User: The target is a DUF192 domain-containing protein from Sphingobium: MRILPLLPLAAALALSACKATPPPQNEGADAGGNSAGAVVTTSVPLRITTTGGIQTLSMELAITEEEQEKGLMNRPPLPQGRGMLFPFSLPHIASFWMKNTPAPLDLLFVRPDGTVAAVLHGKPNDLTPLSAGEPVSAVVEIGAGEAERMGIAPKDRIEWGDCSGGRRQPGDPLNPFAFCPAG
The starting minibinder is: DVEEEFLEFLESLSGEEREEFLELFNENLESFSFRGFAYAETEEEKEIFMKHVFKIMKDRFLAELKRRQ

Predicted structure:
């Protein structure tokens, strides 16, 4: 009888925890458009269509692997109307935690069609993973209590950047600087 | 602890379901994206990661099985 596959399976469980999947990447994306080694730290306007109207926020983009891993770690609380946007080149199950993140946050998980899948709350330094449990195209982090203040809820529609060039069709690749889903 | 829960779940599946789940689990494990989990340093943090991945994949697999009925 074959030895219990505990070694390869247990190794997959334990070793895969040490080798988390490659972080989401926006291949070819370059915020700011600078050719001289620019850091991707640009801001974009983000609009959320709620039942109470359209809310507009200013988002700092976190595009590179390093920016997305760092996020808001060791940062002071966000001002009202400000946030951090984590766009993903391909939809995937994104999970976030508050490790080394002293500012309390609201997290919006955004489906590929631009609707909010979940509004979750991050407690300072809490290691409990936060996820919508389904593939998303972006996560938005704003200050704790801001989602309630602005009336943001699941199924609300999100877009960011300049949408004057048209709406994204199903299957179109994500543009990290402008996300304009049909809605 | 997560290993015991994982093995118990595998035992609850048929042989065909078990093989399918293991294939999907390993395939998707590499595609998971975790902000901050690239910095899982302690055994507790790694266990938190694995419990989370297992729960998500289990729930999605069971939902898919129900959908096929």
């Amino acid at each position: 009888m074959r030895i219990l596959p505990l070694l390869p399976l247990a190794a997959a469980l334990a070793l895969s925890a040490c080798k988390a999947t490659p972080p989401p990447q926006n291949e070819g994306a370059d915020a700011g458009g600078n050719s001289a080694g620019a850091v991707v730290t640009t801001s974009v306007p983000l609009r959320i269509t709620t039942t109470g109207g359209i809310q507009t926020l200013s988002m700092e983009l976190a595009i590179t692997e390093e920016e997305q891993e760092k996020g808001l770690m060791n940062r002071p609380p966000l001002p009202q109307g400000r946030g951090m946007l984590f766009p993903f080149s391909l939809p995937h199950i994104a999970s976030f935690w508050m490790k080394n993140t002293p500012a309390p946050l609201d997290l919006l998980f955004v489906r590929p069609d631009g609707t909010v899948a979940a509004v979750l709350h991050g407690k300072p330094n809490d290691l409990t993973p936060l996820s919508a449990g389904e593939p998303v195209s972006a996560v938005v982090e704003i200050g704790a209590g801001e989602a309630e203040r602005m009336g943001i809820a699941p199924k609300d529609r999100i877009e960011w950047g300049d949408c004057s060039g048209g709406r994204r069709q199903p299957g179109d690749p994500l543009n990290p600087f402008a996300f304009c889903p049909a809605g | 602890d997560v290993e015991e829960e994982f093995l118990e779940f595998l035992e609850s599946l048929s042989g065909e379901e078990r093989e399918e789940f293991l294939e999907l689990f390993n395939e998707n494990l590499e595609s998971f994206s975790f902000r901050g989990f690239a910095y899982a340093e302690t055994e507790e943090e790694k266990e938190i990661f694995m419990k989370h991945v297992f729960k998500i994949m289990k729930d999605r697999f069971l939902a898919e099985l129900k959908r096929r009925q």
How does it sit?

Advisor: Binder helices 1 and 2 rest against target L6, L9, L13 and S16, and F32 on its strand meets target I93. The following loop reaches target E69, W97 and K99, with binder E41 and E45 both forming salt bridges to K99. Helix 3 also covers target I93, L127 and P129. All structures and binding effects here are model predictions, not experimental findings.

User: Is the F37H, Y39L, A40P mutant an upgrade or a downgrade for binding?

Advisor: A predicted upgrade. Where F37 only leans on target W97, H37 nestles among G71, M73, W97 and T101, hydrogen bonding to T101, E141 and the L72 and W97 backbones. L39 keeps the tyrosine's contacts, P40 lies more firmly against target W97, and the binder repositions. Histidine plausibly suits this polar pocket, though the edits are not separated here. This becomes the parent sequence, the design that new edits build on.

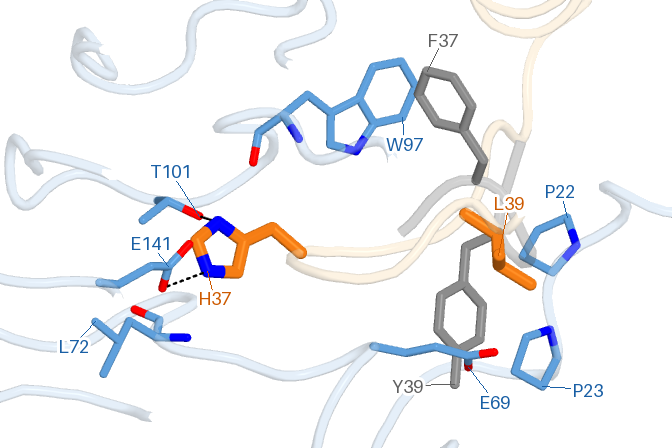
F37H and Y39L near target E69, W97, T101 and E141, with the old binder overlaid on the new pose, old side chains gray, new ones orange and target residues blue. The close-ups each come from a single predicted structure, whose polar contacts are dashed; the text follows the consensus of the predictions, so the two can differ.

User: Is weaker binding expected with E3V, E41K and E45Q?

Advisor: Yes, weaker binding is predicted. Position 3 stays off the interface, but K41 and Q45 both give up salt bridges to target K99. Losing the acids around that lysine is the likely cost.

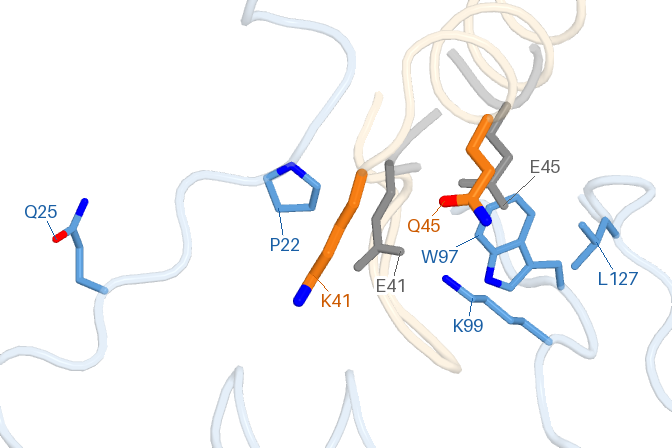
E45Q and E41K with target W97, K99 and L127.

User: Can H37E be regarded as beneficial?

Advisor: No, it is predicted to be detrimental. Glutamate abandons the histidine's pocket and only grazes target E69 and K99 as the binder moves. An acid is probably unwelcome beside target E141.

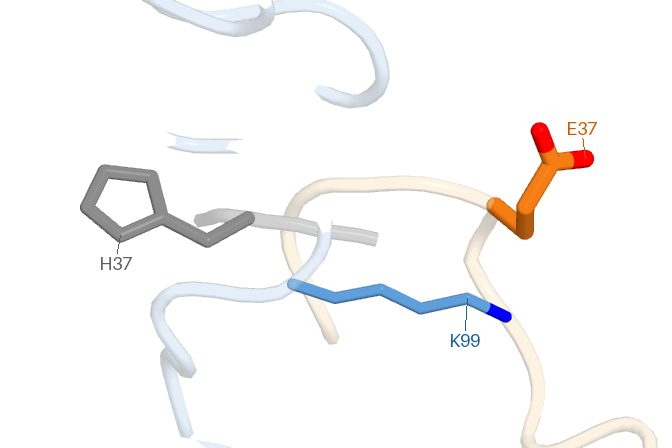
H37E near target K99, with the old binder overlaid on the new pose.

User: Is complex formation favoured or disfavoured by L7Y?

Advisor: Neither, as modelled. The leucine rests on target L6, while tyrosine skims target L7 to L9. That contact seems to matter little, and the parent sequence stays.

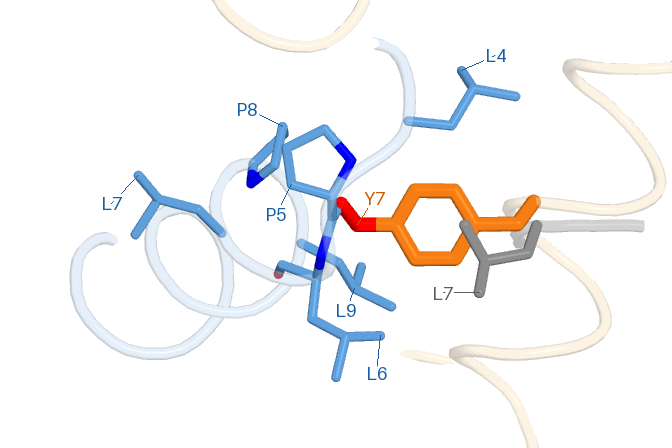
L7Y beside target residues L4 to L9.

User: Do L10F and E30D reduce predicted affinity?

Advisor: No, predicted affinity stays about level. Neither original residue holds the target; F10 merely brushes target I3, and D30 remains free. Neither edit is kept.

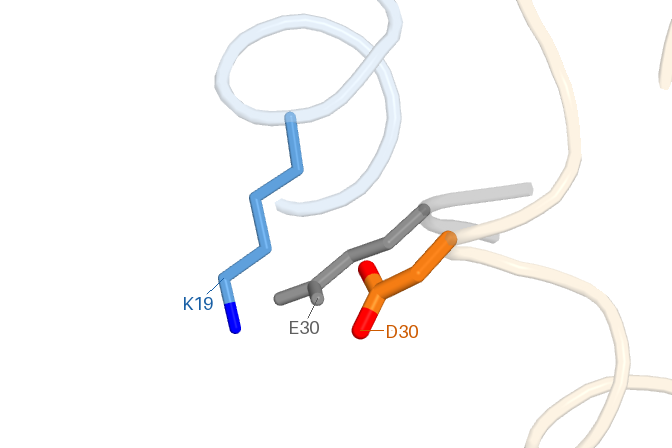
E30D with target K19.

User: Is M50L with I56Q an upgrade or a downgrade?

Advisor: A computed downgrade. Position 50 lets go of target L13, and Q56 only grazes target I93 and G133, where isoleucine sits snugly. The binder shifts, and its S33 loses backbone pairing with target S95. Glutamine may be too polar for that patch, but either edit could contribute.

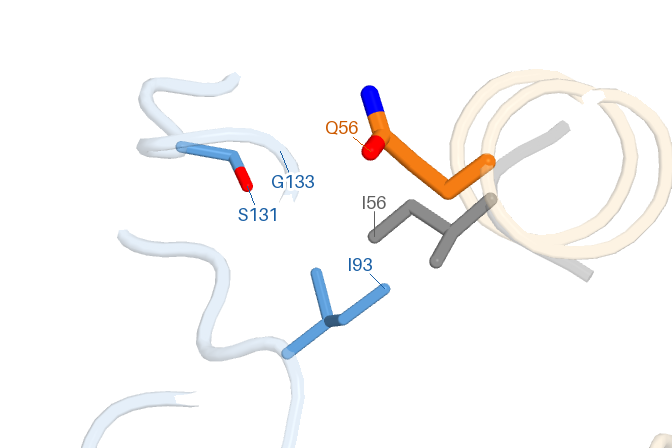
I56Q with target I93, S131 and G133.

User: Is L39Q with M50L expected to bind less well than the parent sequence?

Advisor: No, comparable binding is expected, and the edits are dropped. Q39 preserves the contact with target E69 and the backbone bond to K99. L50 now reaches target A14 and A17 as well as L13. Its tolerance here points toward I56Q as the previous mutant's problem.

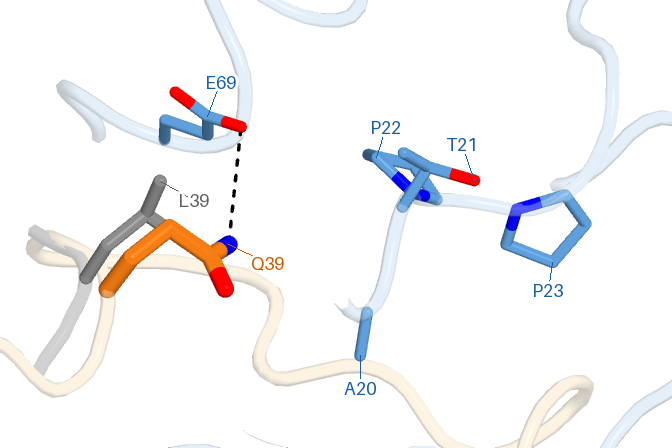
L39Q with target A20 to P23 and E69.

User: Is E45R beneficial for engaging the target?

Advisor: No, it is predicted to be strongly detrimental. E45 lies against target W97 and pairs with K99. With arginine, no reliable bound arrangement emerges, so its contacts are unknown, but repulsion from K99 is a reasonable inference.

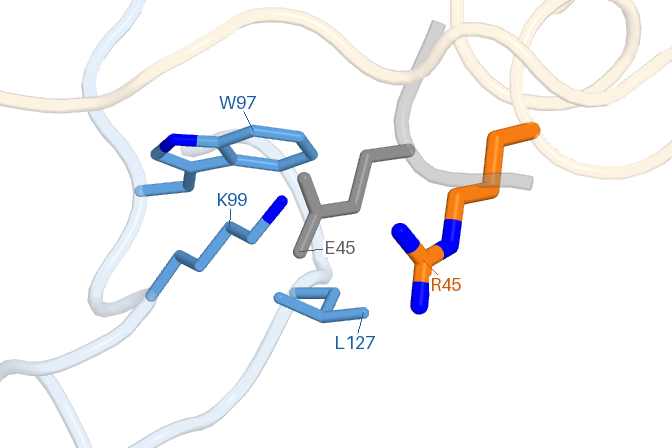
E45R with target W97, K99 and L127.

User: Do L29Q, K46V and M50N favour or disfavour the complex?

Advisor: Neither, in the predictions. Position 29 still only skims the target, V46 loses a faint touch on target A17, and N50 trades target L13 for glancing contact with P5 and L6 as the binder shifts. These contacts look dispensable, and the parent sequence stands.

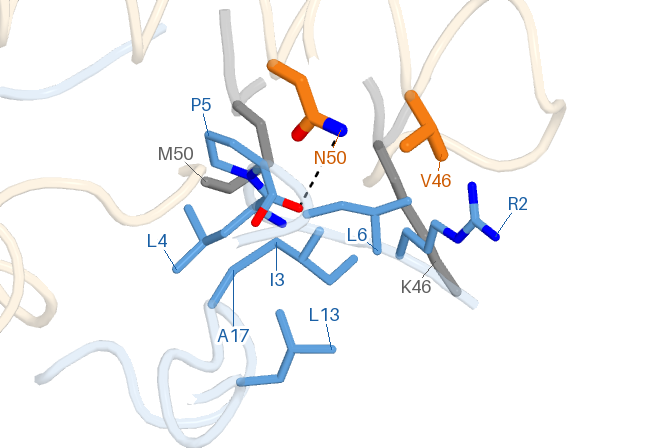
M50N and K46V with target R2 to L6, L13 and A17.

User: Does S31L reduce predicted affinity?

Advisor: No, it raises predicted affinity greatly, and joins the parent sequence. Serine hardly reaches target H92 and I93; leucine presses against I93 and pairs with its backbone. The binder resettles, with G36 and H37 gaining backbone bonds to target W97, although some loop bonds to E69 and K99 go. Earlier mutants gain that I93 backbone bond without improving, so the hydrophobic side chain probably matters.

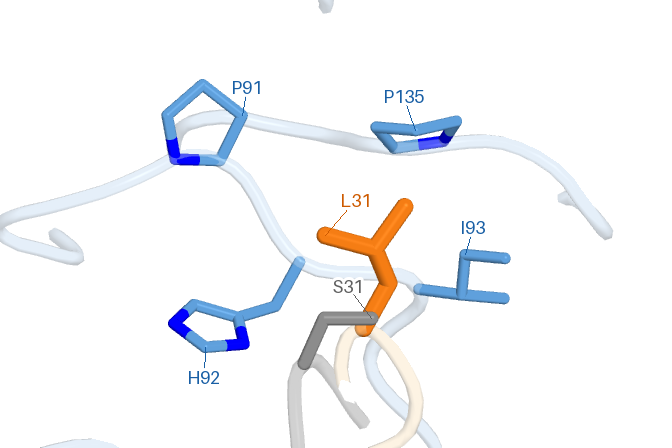
S31L with target P91, H92, I93 and P135.

User: Is F34I with P40M an upgrade or a downgrade?

Advisor: A large predicted downgrade. F34 spans target S95, F96 and W97, whereas isoleucine reaches only W97. M40 still meets W97, but the binder moves and its L31 loses side-chain contact with target I93. Both the broad aromatic ring and proline's rigidity may be missed.

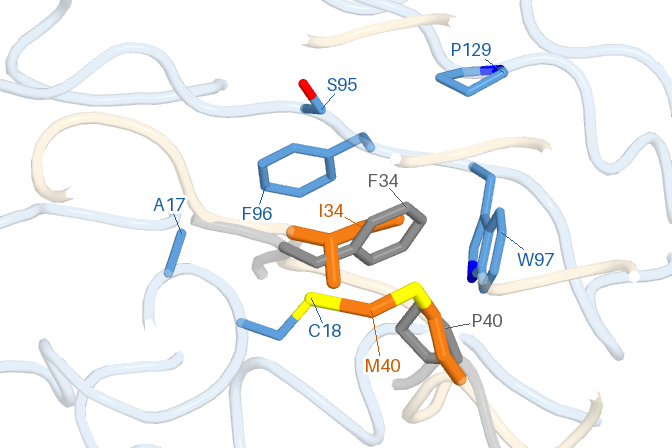
F34I and P40M with target S95, F96, W97 and P129.

User: Is weaker binding expected from E19L and A38Q?

Advisor: Yes, much weaker binding is predicted. L19 loses only a fleeting touch on target M1. Q38 keeps alanine's contacts and adds target M73 and a hydrogen bond to N100, while binder H37 swaps backbone pairing from target W97 to E69. Glutamine may crowd the loop, but the contacts do not clearly explain so large a drop.

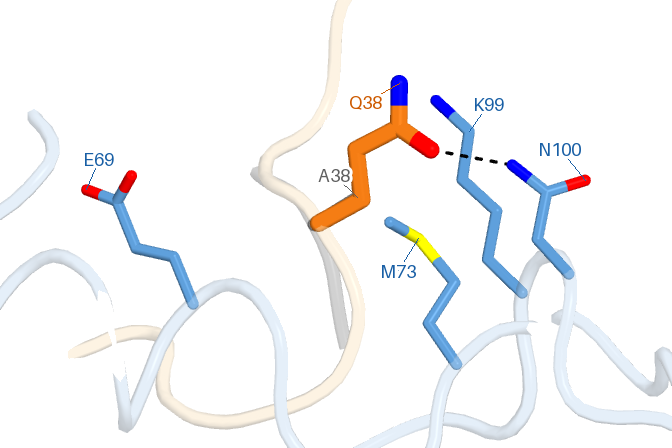
A38Q with target E69, M73, K99 and N100.

User: Can R18H, L31I and F32V be regarded as beneficial?

Advisor: No, they are computed to be highly detrimental. Position 18 stays out of contact, and I31 and V32 still meet target I93, but binder G36 and H37 lose backbone pairing with target W97. The beta-branched replacements may seat the strand differently, though no edit is isolated.

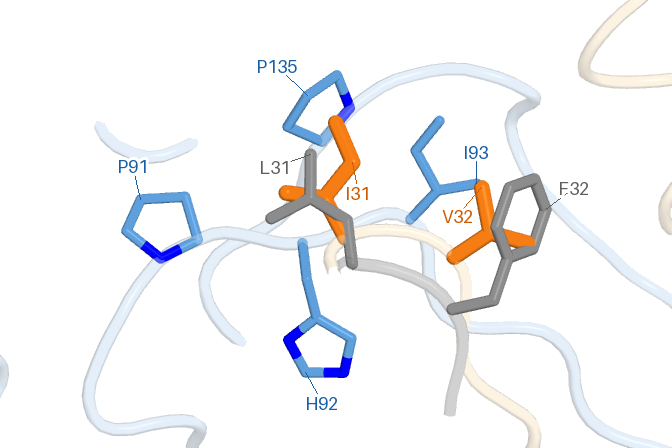
L31I and F32V with target P91, H92, I93 and P135.

User: Is complex formation favoured or disfavoured by H37F?

Advisor: Strongly disfavoured, by prediction. Phenylalanine lies against target F96 and W97, forfeiting histidine's hydrogen bonds to T101, E141 and the L72 backbone, and the binder shifts. Together with H37E, this suggests the pocket needs a compact ring able to donate and accept hydrogen bonds.

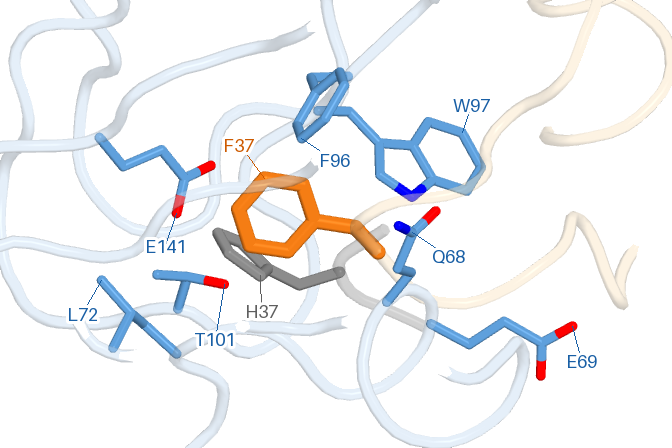
H37F with target L72, F96, W97, T101 and E141.

User: Do S33K and R35I reduce predicted affinity?

Advisor: No, they raise predicted affinity, and both enter the parent sequence. K33 keeps serine's backbone pairing with target I93 and S95, adding a salt bridge to E65, a bond to the A20 backbone and contact with H92. I35 gives up arginine's hydrogen bonds to target T21 and Q68 but fits among Q68, F88, A94 and F96 as the binder adjusts. Either the charge pairing or the hydrophobic fit could be responsible.

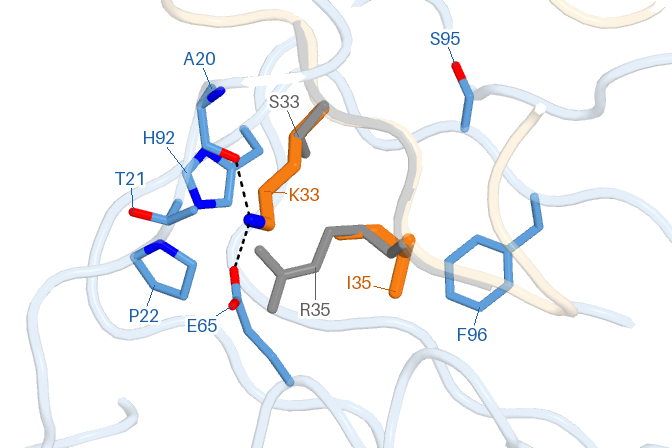
R35I and S33K with target A20, T21, E65, H92 and F96.

User: Is the I48R, V53F, F54L mutant an upgrade or a downgrade?

Advisor: A modelled downgrade. Position 48 moves from target P129 to L127, F53 reaches target L13 where valine has no lasting contact, and position 54 stays clear. These contacts do not single out a cause.

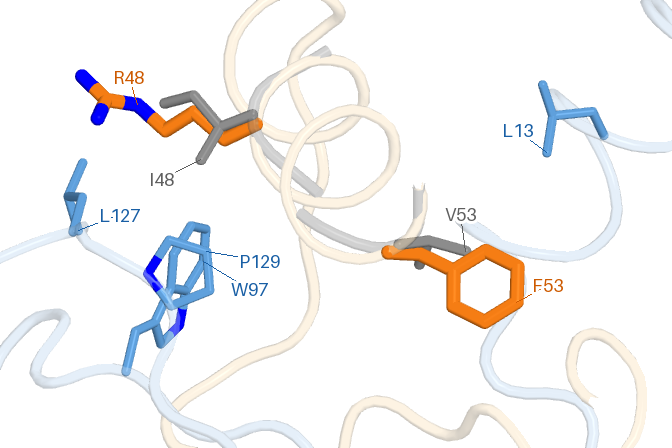
I48R and V53F with target L13, W97, L127 and P129.

User: Would V53F alone be expected to bind less well?

Advisor: Yes, far weaker binding is predicted. Here neither valine nor phenylalanine holds the target, yet the binder shifts and its K33 loses the salt bridge to target E65. The bulky ring may disturb the binder's own packing, which could also account for the previous mutant.

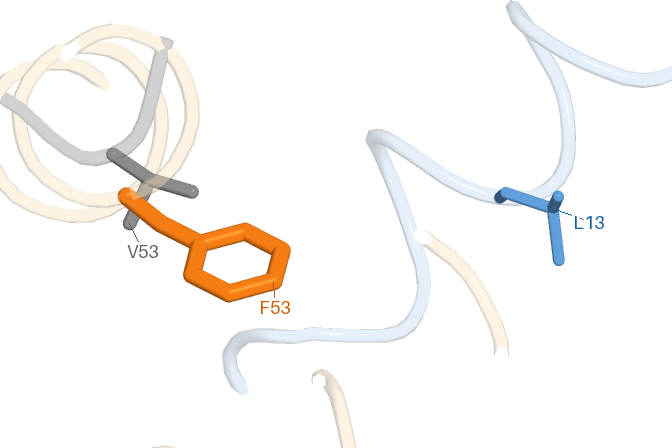
V53F with target L13.

User: Are A38G, I48R and F49V beneficial?

Advisor: No, together they are predicted to be inconsequential, so the parent sequence stays. G38 keeps alanine's backbone bonds but loses target M73, R48 again trades target P129 for L127, and V49 meets target W97 where phenylalanine only grazes S95. Binder E41 regains its salt bridge to target K99, so gains and losses may cancel.

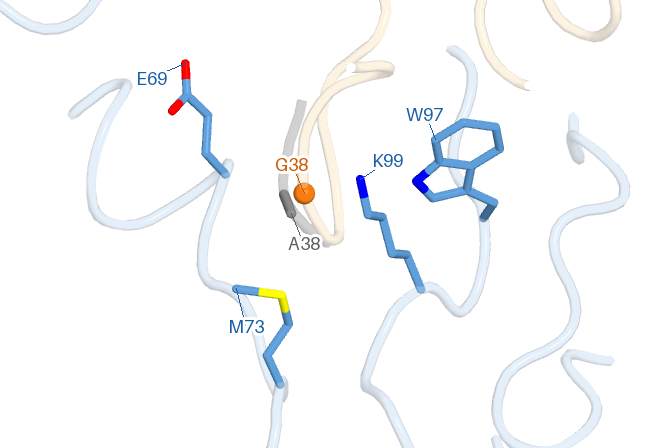
A38G with target E69, M73, W97 and K99.

User: Which design comes out best, and what does this target want?

Advisor: The best carries S31L, S33K, R35I, F37H, Y39L and A40P. It is predicted to bind far better than the start, with a confidently modelled interface.

Its sequence is: DVEEEFLEFLESLSGEEREEFLELFNENLELFKFIGHALPETEEEKEIFMKHVFKIMKDRFLAELKRRQ

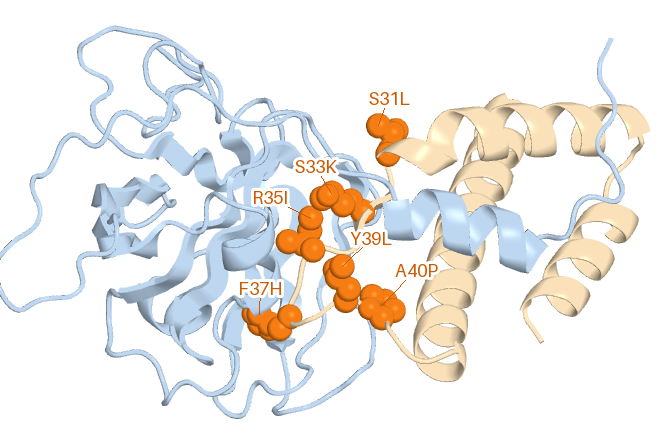
The whole final complex, with the target pale blue, the binder pale orange and side chains that differ from the start as orange spheres.

The predictions favour a binder whose residues 31 to 37 pair, backbone to backbone, with target I93, S95 and W97. The clearest side-chain preferences are leucine at 31 against target I93, histidine at 37 bonding to target T101 and E141, and glutamate at 45 beside target K99.

Evidence from combined edits also supports lysine at 33 toward target E65, isoleucine at 35 against target F88 and F96, phenylalanines at 32 and 34, a small residue at 38, proline at 40 and a hydrophobic residue at 56. Positions 7, 39 and 50 appear forgiving. The predictions argue against positive charge near target K99, glutamate or phenylalanine at binder position 37, and a bulky ring at binder position 53.